# Tuning a nanobody against a PIG-L family deacetylase

The target is a PIG-L deacetylase family protein from Eubacteriales, or possibly one domain of it: MNVLAIGAHPDDIDIYAGGTMLRYAARGDTVKFCVVTSGNIGHYDYDRAELAAKRKEEQLHAAAVVGAETLFLGMDERIVDDNPTRDAIVNAIRWADPDVIFTHWPDDSSVDHHVIGTIVKQALLCLKWKNQKTEYPPISKLPKVFFWEPNGGFHYQPEQYVDITDQMERKRAMLACHKSQVELEQDYMHAIEAMGMYRGLQAGYAYAEGFKAHLSFENPPDYKLLP

The starting binder is a nanobody: QVQLQESGGGLVQPGGSLRLSCAASGRTDNRYAASWFRQAPGKEREFVAVAFWSTGEEFYADSVQGRFTVSRDDAKNTVYLQMNSLKPEDTAVYYCAIYIFPSEDRVKVYWGQGTQVTVSA

Predicted starting complex, target first:
Amino acid sequence: MNVLAIGAHPDDIDIYAGGTMLRYAARGDTVKFCVVTSGNIGHYDYDRAELAAKRKEEQLHAAAVVGAETLFLGMDERIVDDNPTRDAIVNAIRWADPDVIFTHWPDDSSVDHHVIGTIVKQALLCLKWKNQKTEYPPISKLPKVFFWEPNGGFHYQPEQYVDITDQMERKRAMLACHKSQVELEQDYMHAIEAMGMYRGLQAGYAYAEGFKAHLSFENPPDYKLLP
Amino acid sequence: QVQLQESGGGLVQPGGSLRLSCAASGRTDNRYAASWFRQAPGKEREFVAVAFWSTGEEFYADSVQGRFTVSRDDAKNTVYLQMNSLKPEDTAVYYCAIYIFPSEDRVKVYWGQGTQVTVSA
Repeated sequence: MNVLAIGAHPDDIDIYAGGTMLRYAARGDTVKFCVVTSGNIGHYDYDRAELAAKRKEEQLHAAAVVGAETLFLGMDERIVDDNPTRDAIVNAIRWADPDVIFTHWPDDSSVDHHVIGTIVKQALLCLKWKNQKTEYPPISKLPKVFFWEPNGGFHYQPEQYVDITDQMERKRAMLACHKSQVELEQDYMHAIEAMGMYRGLQAGYAYAEGFKAHLSFENPPDYKLLP
Repeated sequence: QVQLQESGGGLVQPGGSLRLSCAASGRTDNRYAASWFRQAPGKEREFVAVAFWSTGEEFYADSVQGRFTVSRDDAKNTVYLQMNSLKPEDTAVYYCAIYIFPSEDRVKVYWGQGTQVTVSA
């Protein structure tokens, strides 16, 4: 299978779906990451250009733990839901030619998470149309779309759970690659551990990641998710 | 465009050593990293190690830290995995992967076919 994860900032994919991406890779599936922004605002000590370069390198290290091909869109933070952003995300989906997409739940405290989750679910209508012009050609097979949980998990009840107990060592390695974020947030690793344990408790595992399926006429219910 | 050939696997006793090789052919300019993965019988494939060309940084799975070392020979276009103090749990098929920028913002990954390592008493 072709698996695409679309994250707003460096680390988002790793935080919310890193264990699931590791499971897909372990199965022998093709895993691709698209990172939309450079993450160039989120630090006290680096300027925007320094932070963008540093976070790109950190994400490359984390993606290599999975064996994921990666596309960086290089946008500045506080992205806008506009046609250039929509076209770039349609192009990223066409590049990956995915069977399944993972991305942000739109009801999130981060504007970038909200915008990207909204654009991705709406992009499905455009993927096959030649008149939506992008670098990569139209795709005829519509991917399934799953949303990972929002920042902090607030007001979110997963519909499907992926057991990541055996992936937690490697997920921690992915997260540790984001040195600029680990040094910034004393609770960074602890919060991610707590999230995995809580979803694990709900699903009967030591650790889990939780998801909701995007449902539409183009993507009707499918209650089987795993890699 | 890029093809990988792994070699150097085999049977070894616990505590022994092996060196795996991953020879790349084709267009390998703009490569920035190489990694090793392994898959034990009846288990999922797991990350072992990665080395980055541009920074010289190396990262290892906790299970192999201090025992395994990644190195390279750019003249031979080859990546190595030196495995010391081998344990029965290191028994697996070992795969190499090479990471290339075909463009500034895009990464492509090429995989080898794997080489068997067996550590048995």

The site centres on a target helix spanning K56 to V66, which turns through G67 and A68 into a strand from E69 to F72. Target residues A26, W95, Y136, E169 and K179 lie around it. The nanobody meets the helix with all three CDR loops and pairs its CDR3 backbone with the strand.

Numbering is sequential along each chain and follows no antibody scheme. All structures and binding effects here are computed, not measured. Each design modifies the best one so far, called the parent.

## T to D at position 55

In CDR2, the binder's T55 only grazes target E57. With aspartate here, the design outperforms the start in silico and becomes the parent. D55 forms a hydrogen bond to target H61, which probably outweighs the cost of a negative charge near target E57. Binder F59 also settles against H61.

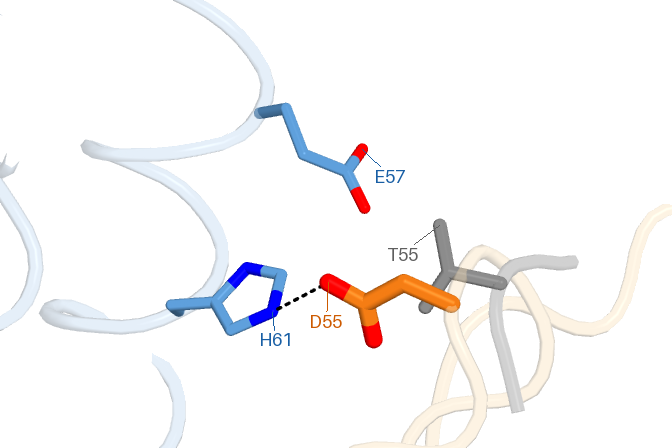
T to D at position 55 near target E57 and H61, with the old side chain gray, the new one orange and target residues blue. Throughout, dashed lines are the polar contacts of just the one model drawn; the text counts only contacts that most of the models share.

## F to N at position 52, V to A at position 109

F52 in CDR2 rests on target H61 and A64, while V109 in CDR3 holds target E69 through packing and a backbone hydrogen bond. Predicted affinity is far lower after both substitutions. No reliable bound structure emerges, so lost hydrophobic surface is only a plausible explanation.

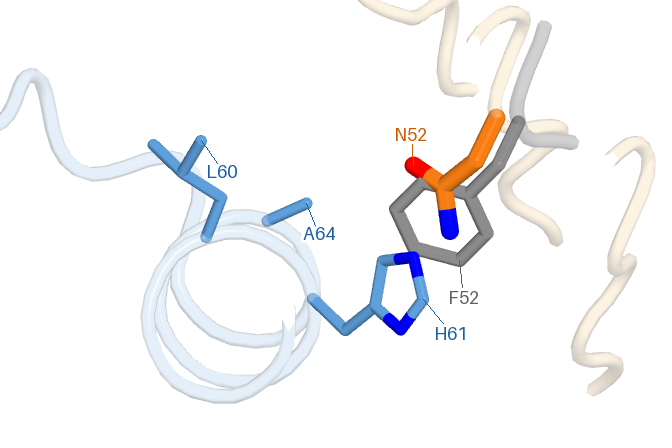
F to N at position 52, with target L60, H61 and A64.

## D to S at position 55, Y to W at position 99

D55 hydrogen bonds to target H61. Y99 in CDR3 lies against target A64 and G67 and bonds to the A64 backbone. This design underperforms badly in silico and cannot be placed on the target with confidence. Tryptophan may be too bulky here, but losing aspartate could also contribute.

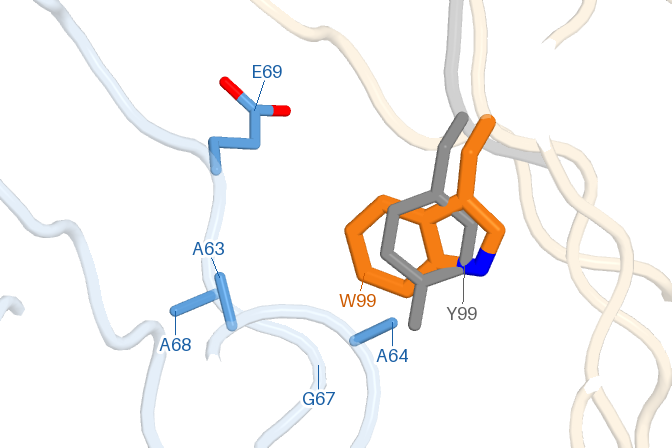
Y to W at position 99, with target A64, G67 and their neighbours.

## E to I at position 57

The binder's own E57, in CDR2, forms a salt bridge with target K179. Substituting isoleucine lowers predicted affinity. I57 only brushes target H61 and K179, so it apparently gives up a charge pair without gaining useful packing.

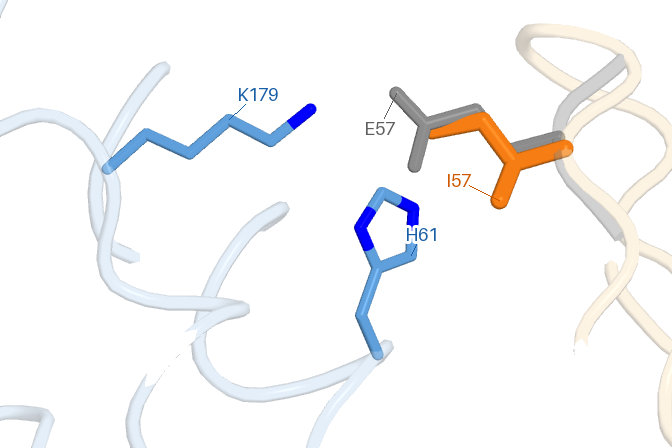
E to I at binder position 57, with target H61 and K179.

## F to H at position 52, R to V at position 106

F52 covers target H61 and A64. R106 in CDR3 leans on target W95, pairs with E135 and hydrogen bonds to Y136. The design underperforms the parent by a wide margin in silico. Without a dependable model of the complex, contacts cannot show whether the more polar ring or the shorter side chain is responsible.

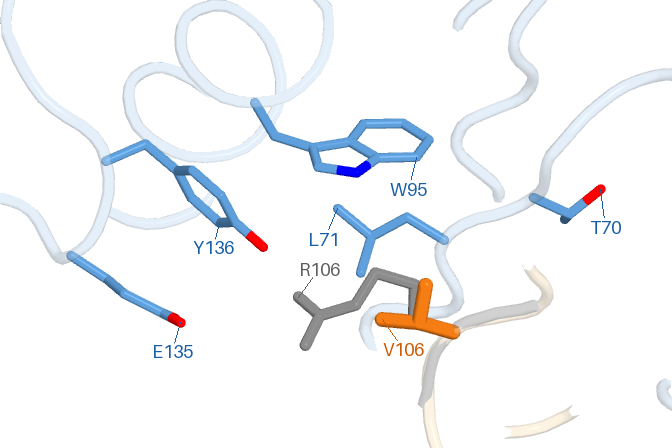
R to V at position 106, with target L71, W95, E135 and Y136.

## D to N at position 105

D105 in CDR3 makes a backbone-to-backbone hydrogen bond with target F72. With asparagine, predicted affinity is about the same, and the parent stays. N105 keeps that bond, touches F72 and hydrogen bonds to target K56, yet these additions bring no clear benefit.

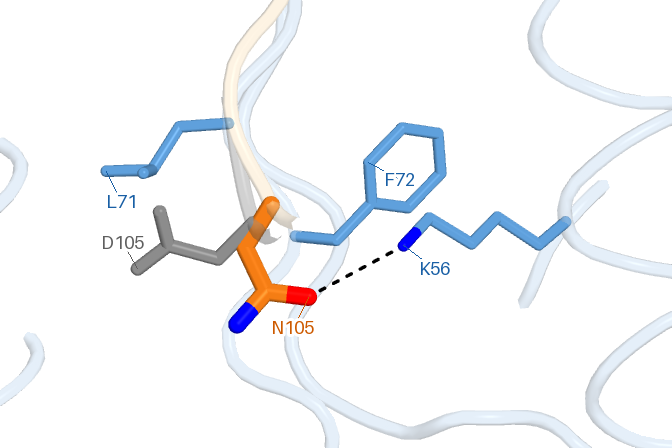
D to N at position 105, with target K56, L71 and F72.

## Y to L at position 99

Y99 sits on target A64 and G67, bonding to the A64 backbone. The leucine design underperforms in silico. L99 still touches A64 but loses the hydrogen bond and the G67 contact, and binder F59 leaves target H61. The end of the helix seems to suit a flat ring tipped with a hydroxyl.

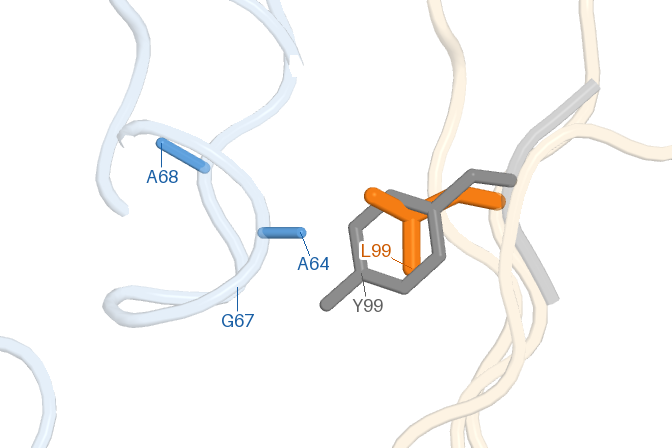
Y to L at position 99, with target A64, G67 and A68.

## F to Y at position 52, D to K at position 105

F52 contacts target H61 and A64, and D105 pairs with the target F72 backbone. Predicted affinity is higher, and both substitutions carry forward. Y52 preserves the packing and adds a hydrogen bond to the H61 backbone, while K105 keeps the F72 bond.

Elsewhere, binder F59 shifts from target H61 to A173, binder D62 gains a backbone bond to target E169, and binder V109 loses its bond to target E69. The new hydroxyl is an appealing explanation, though neither substitution is tested alone.

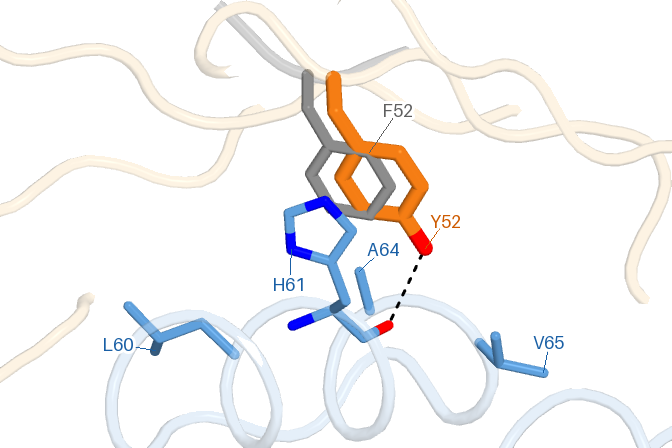
F to Y at position 52, with target L60, H61, A64 and V65.

## Y to H at position 32, K to N at position 105

Y32 in CDR1 rests on target L60, and K105 bonds to the target F72 backbone. The design roughly matches the parent in silico and is not kept. H32 retains the L60 contact, N105 adds packing against F72, and binder V109 regains its bond to target E69. A smaller ring appears sufficient at position 32, at least in this pairing.

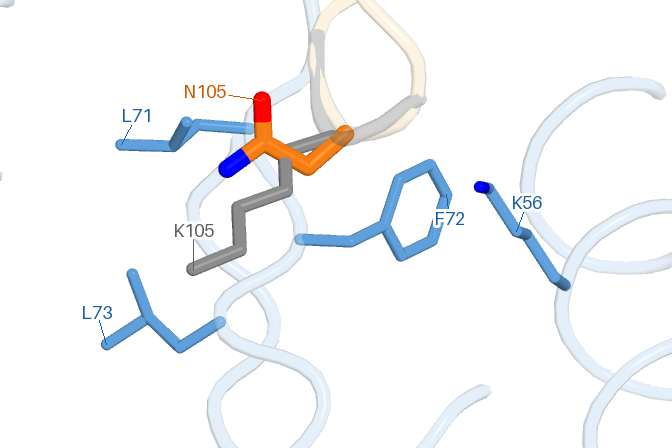
K to N at position 105, with target K56, L71, F72 and L73.

## E to P at position 57, F to Y at position 59

In CDR2, binder E57 pairs with target K179, and F59 lies against target A173. Predicted affinity is much lower, and the binding geometry is uncertain. Proline cannot make the salt bridge and may distort the loop. The effect of tyrosine cannot be separated out.

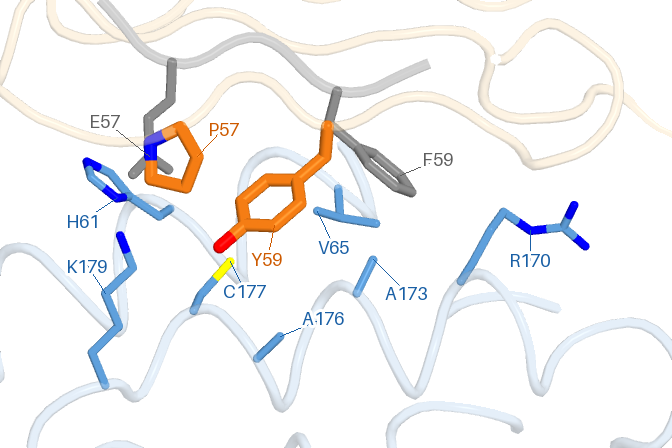
E to P at position 57 and F to Y at position 59, with target residues including H61, A173 and K179.

## S to R at position 54, V to T at position 109

S54 in CDR2 hydrogen bonds to target E57, and V109 presses against target E69. This pair underperforms sharply in silico, even though R54 forms a salt bridge with target E57. T109 only skims target G67, A68 and E69. Lost packing may outweigh the new charge pair, or the large arginine may carry its own cost.

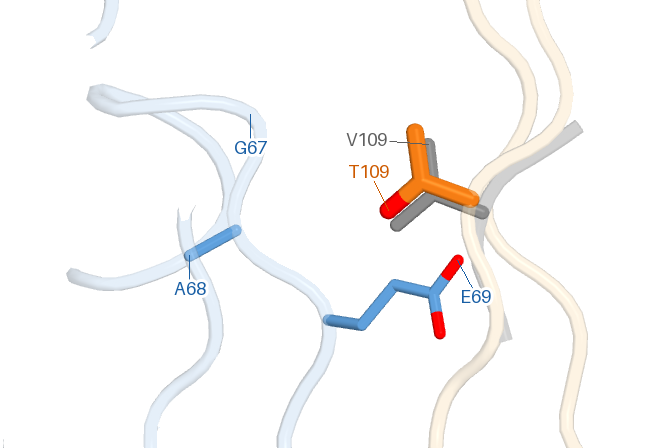
V to T at position 109, with target G67, A68 and E69.

## K to N at position 105, R to L at position 106

K105 bonds to the target F72 backbone. In this parent, R106 touches target W95, hydrogen bonds to Y136 and pairs with E69. The design outperforms in silico and becomes the new parent.

L106 nestles against target L71 and W95. N105 adds F72 packing and a hydrogen bond to target K56, and binder V109 recovers its backbone bond to E69. Leucine plausibly suits this hydrophobic patch. The earlier neutral results with N105 point the same way, though they do not isolate leucine's effect.

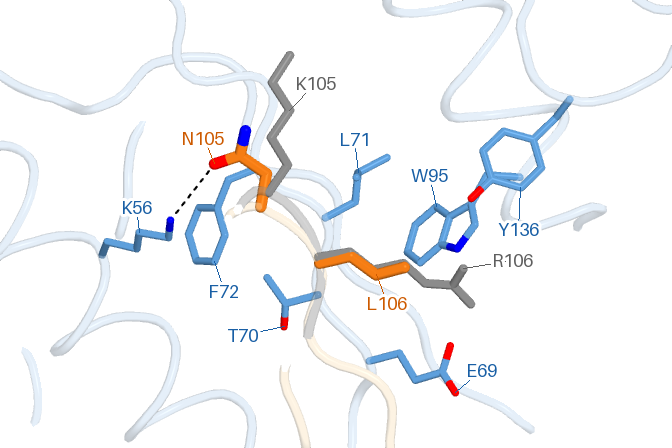
K to N at position 105 and R to L at position 106, with target residues including K56, L71, F72 and W95.

## Y to P at position 32

Y32 now touches target L60 and hydrogen bonds to the H61 side chain and the backbones of target E57 and H61. Predicted affinity is lower with proline. P32 keeps only the L60 contact. Binder F101 gains packing against target K56, but binder Y52, D55 and N105 lose contacts with target A64, H61 and K56, respectively. Since histidine seemed tolerable, proline may be reshaping the loop as well as removing the aromatic ring.

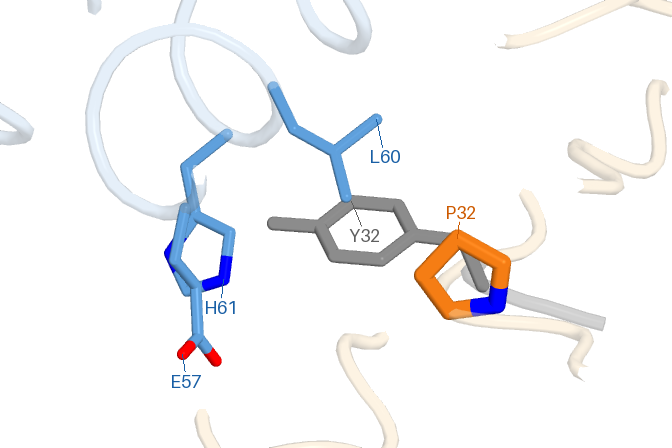
Y to P at position 32, with target E57, L60 and H61.

## Y to I at position 52, V to R at position 109

Y52 covers target H61 and A64 and bonds to the H61 backbone, while V109 holds target E69. In silico, this design underperforms heavily. I52 retains only H61 packing. R109 keeps the backbone bond to E69 but moves its packing to target G67, where it also hydrogen bonds. Binder F59 loses target A173, and D62 loses its bond to target E169. Poorer coverage of the helix is one likely cause, though arginine may share the blame.

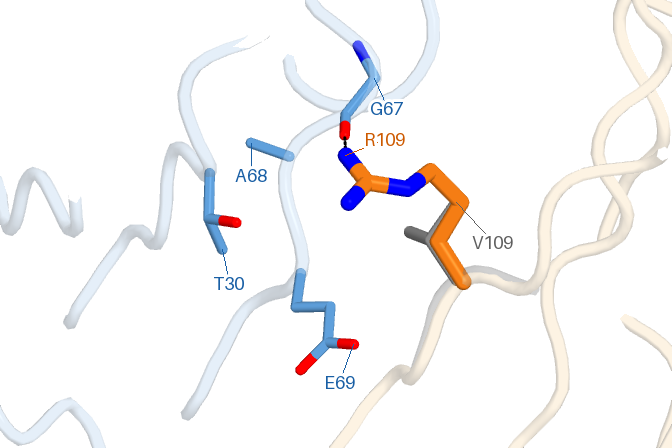
V to R at position 109, with target T30, G67, A68 and E69.

## Y to H at position 99, V to D at position 107

Y99 contacts target A64 and G67 and bonds to the A64 backbone. V107 in CDR3 touches target L60 and pairs with the T70 backbone. The result is far lower predicted affinity. H99 keeps the packing without the hydrogen bond, and binder N105 loses its K56 bond and F72 packing on the target. D107 preserves valine's contacts but puts a charge against hydrophobic L60. Either change could be costly.

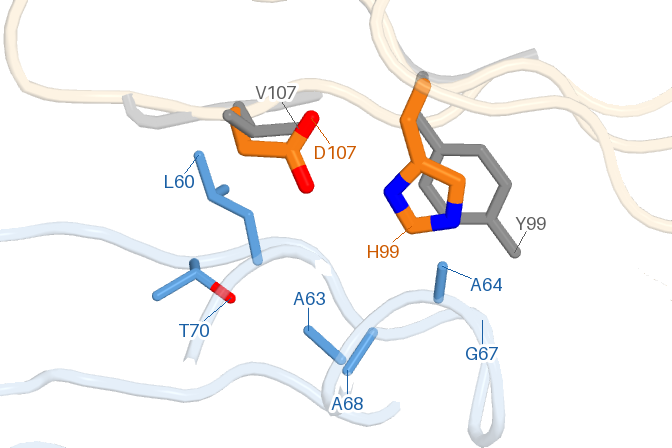
Y to H at position 99 and V to D at position 107, with target residues including L60, A64, G67 and T70.

## The resulting nanobody

The best design overall is: QVQLQESGGGLVQPGGSLRLSCAASGRTDNRYAASWFRQAPGKEREFVAVAYWSDGEEFYADSVQGRFTVSRDDAKNTVYLQMNSLKPEDTAVYYCAIYIFPSENLVKVYWGQGTQVTVSA

It carries F to Y at position 52, T to D at position 55, D to N at position 105 and R to L at position 106. Its predicted affinity is far higher than the start's, and its interface is modelled with confidence.

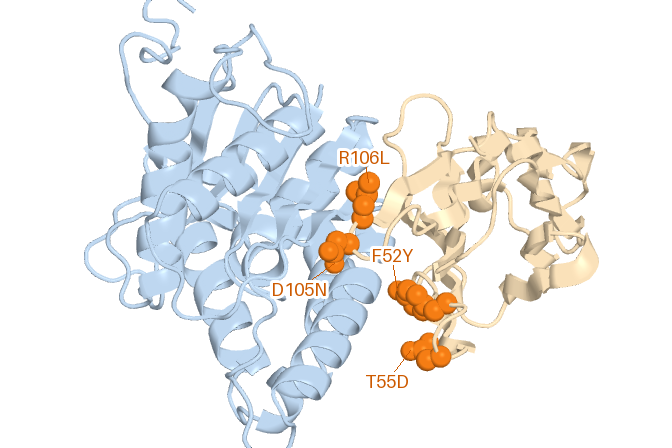
The whole complex, with the target pale blue, the binder pale orange and side chains that differ from the start as orange spheres.

## What this target wants from a binder

Along the target helix, the predictions favor aromatic side chains that also hydrogen bond: binder Y52 at H61, Y99 at A64 and Y32 beside L60, although histidine appears acceptable at position 32. They also favor acidic residues in CDR2, with D55 meeting target H61 and binder E57 meeting target K179.

Along the target strand, the favored designs keep backbone hydrogen bonds from binder positions 105 and 107, with hydrophobic side chains at 106, 107 and 109. Position 105 is permissive, accommodating aspartate, asparagine or lysine.

The predictions argue against proline at position 32, leucine at 99 and removing the charge at binder position 57. Evidence from paired substitutions also cautions against anything tried at 52 other than phenylalanine or tyrosine, a charge at 107, and replacing V109. An extra salt bridge or hydrogen bond does not by itself ensure higher predicted affinity.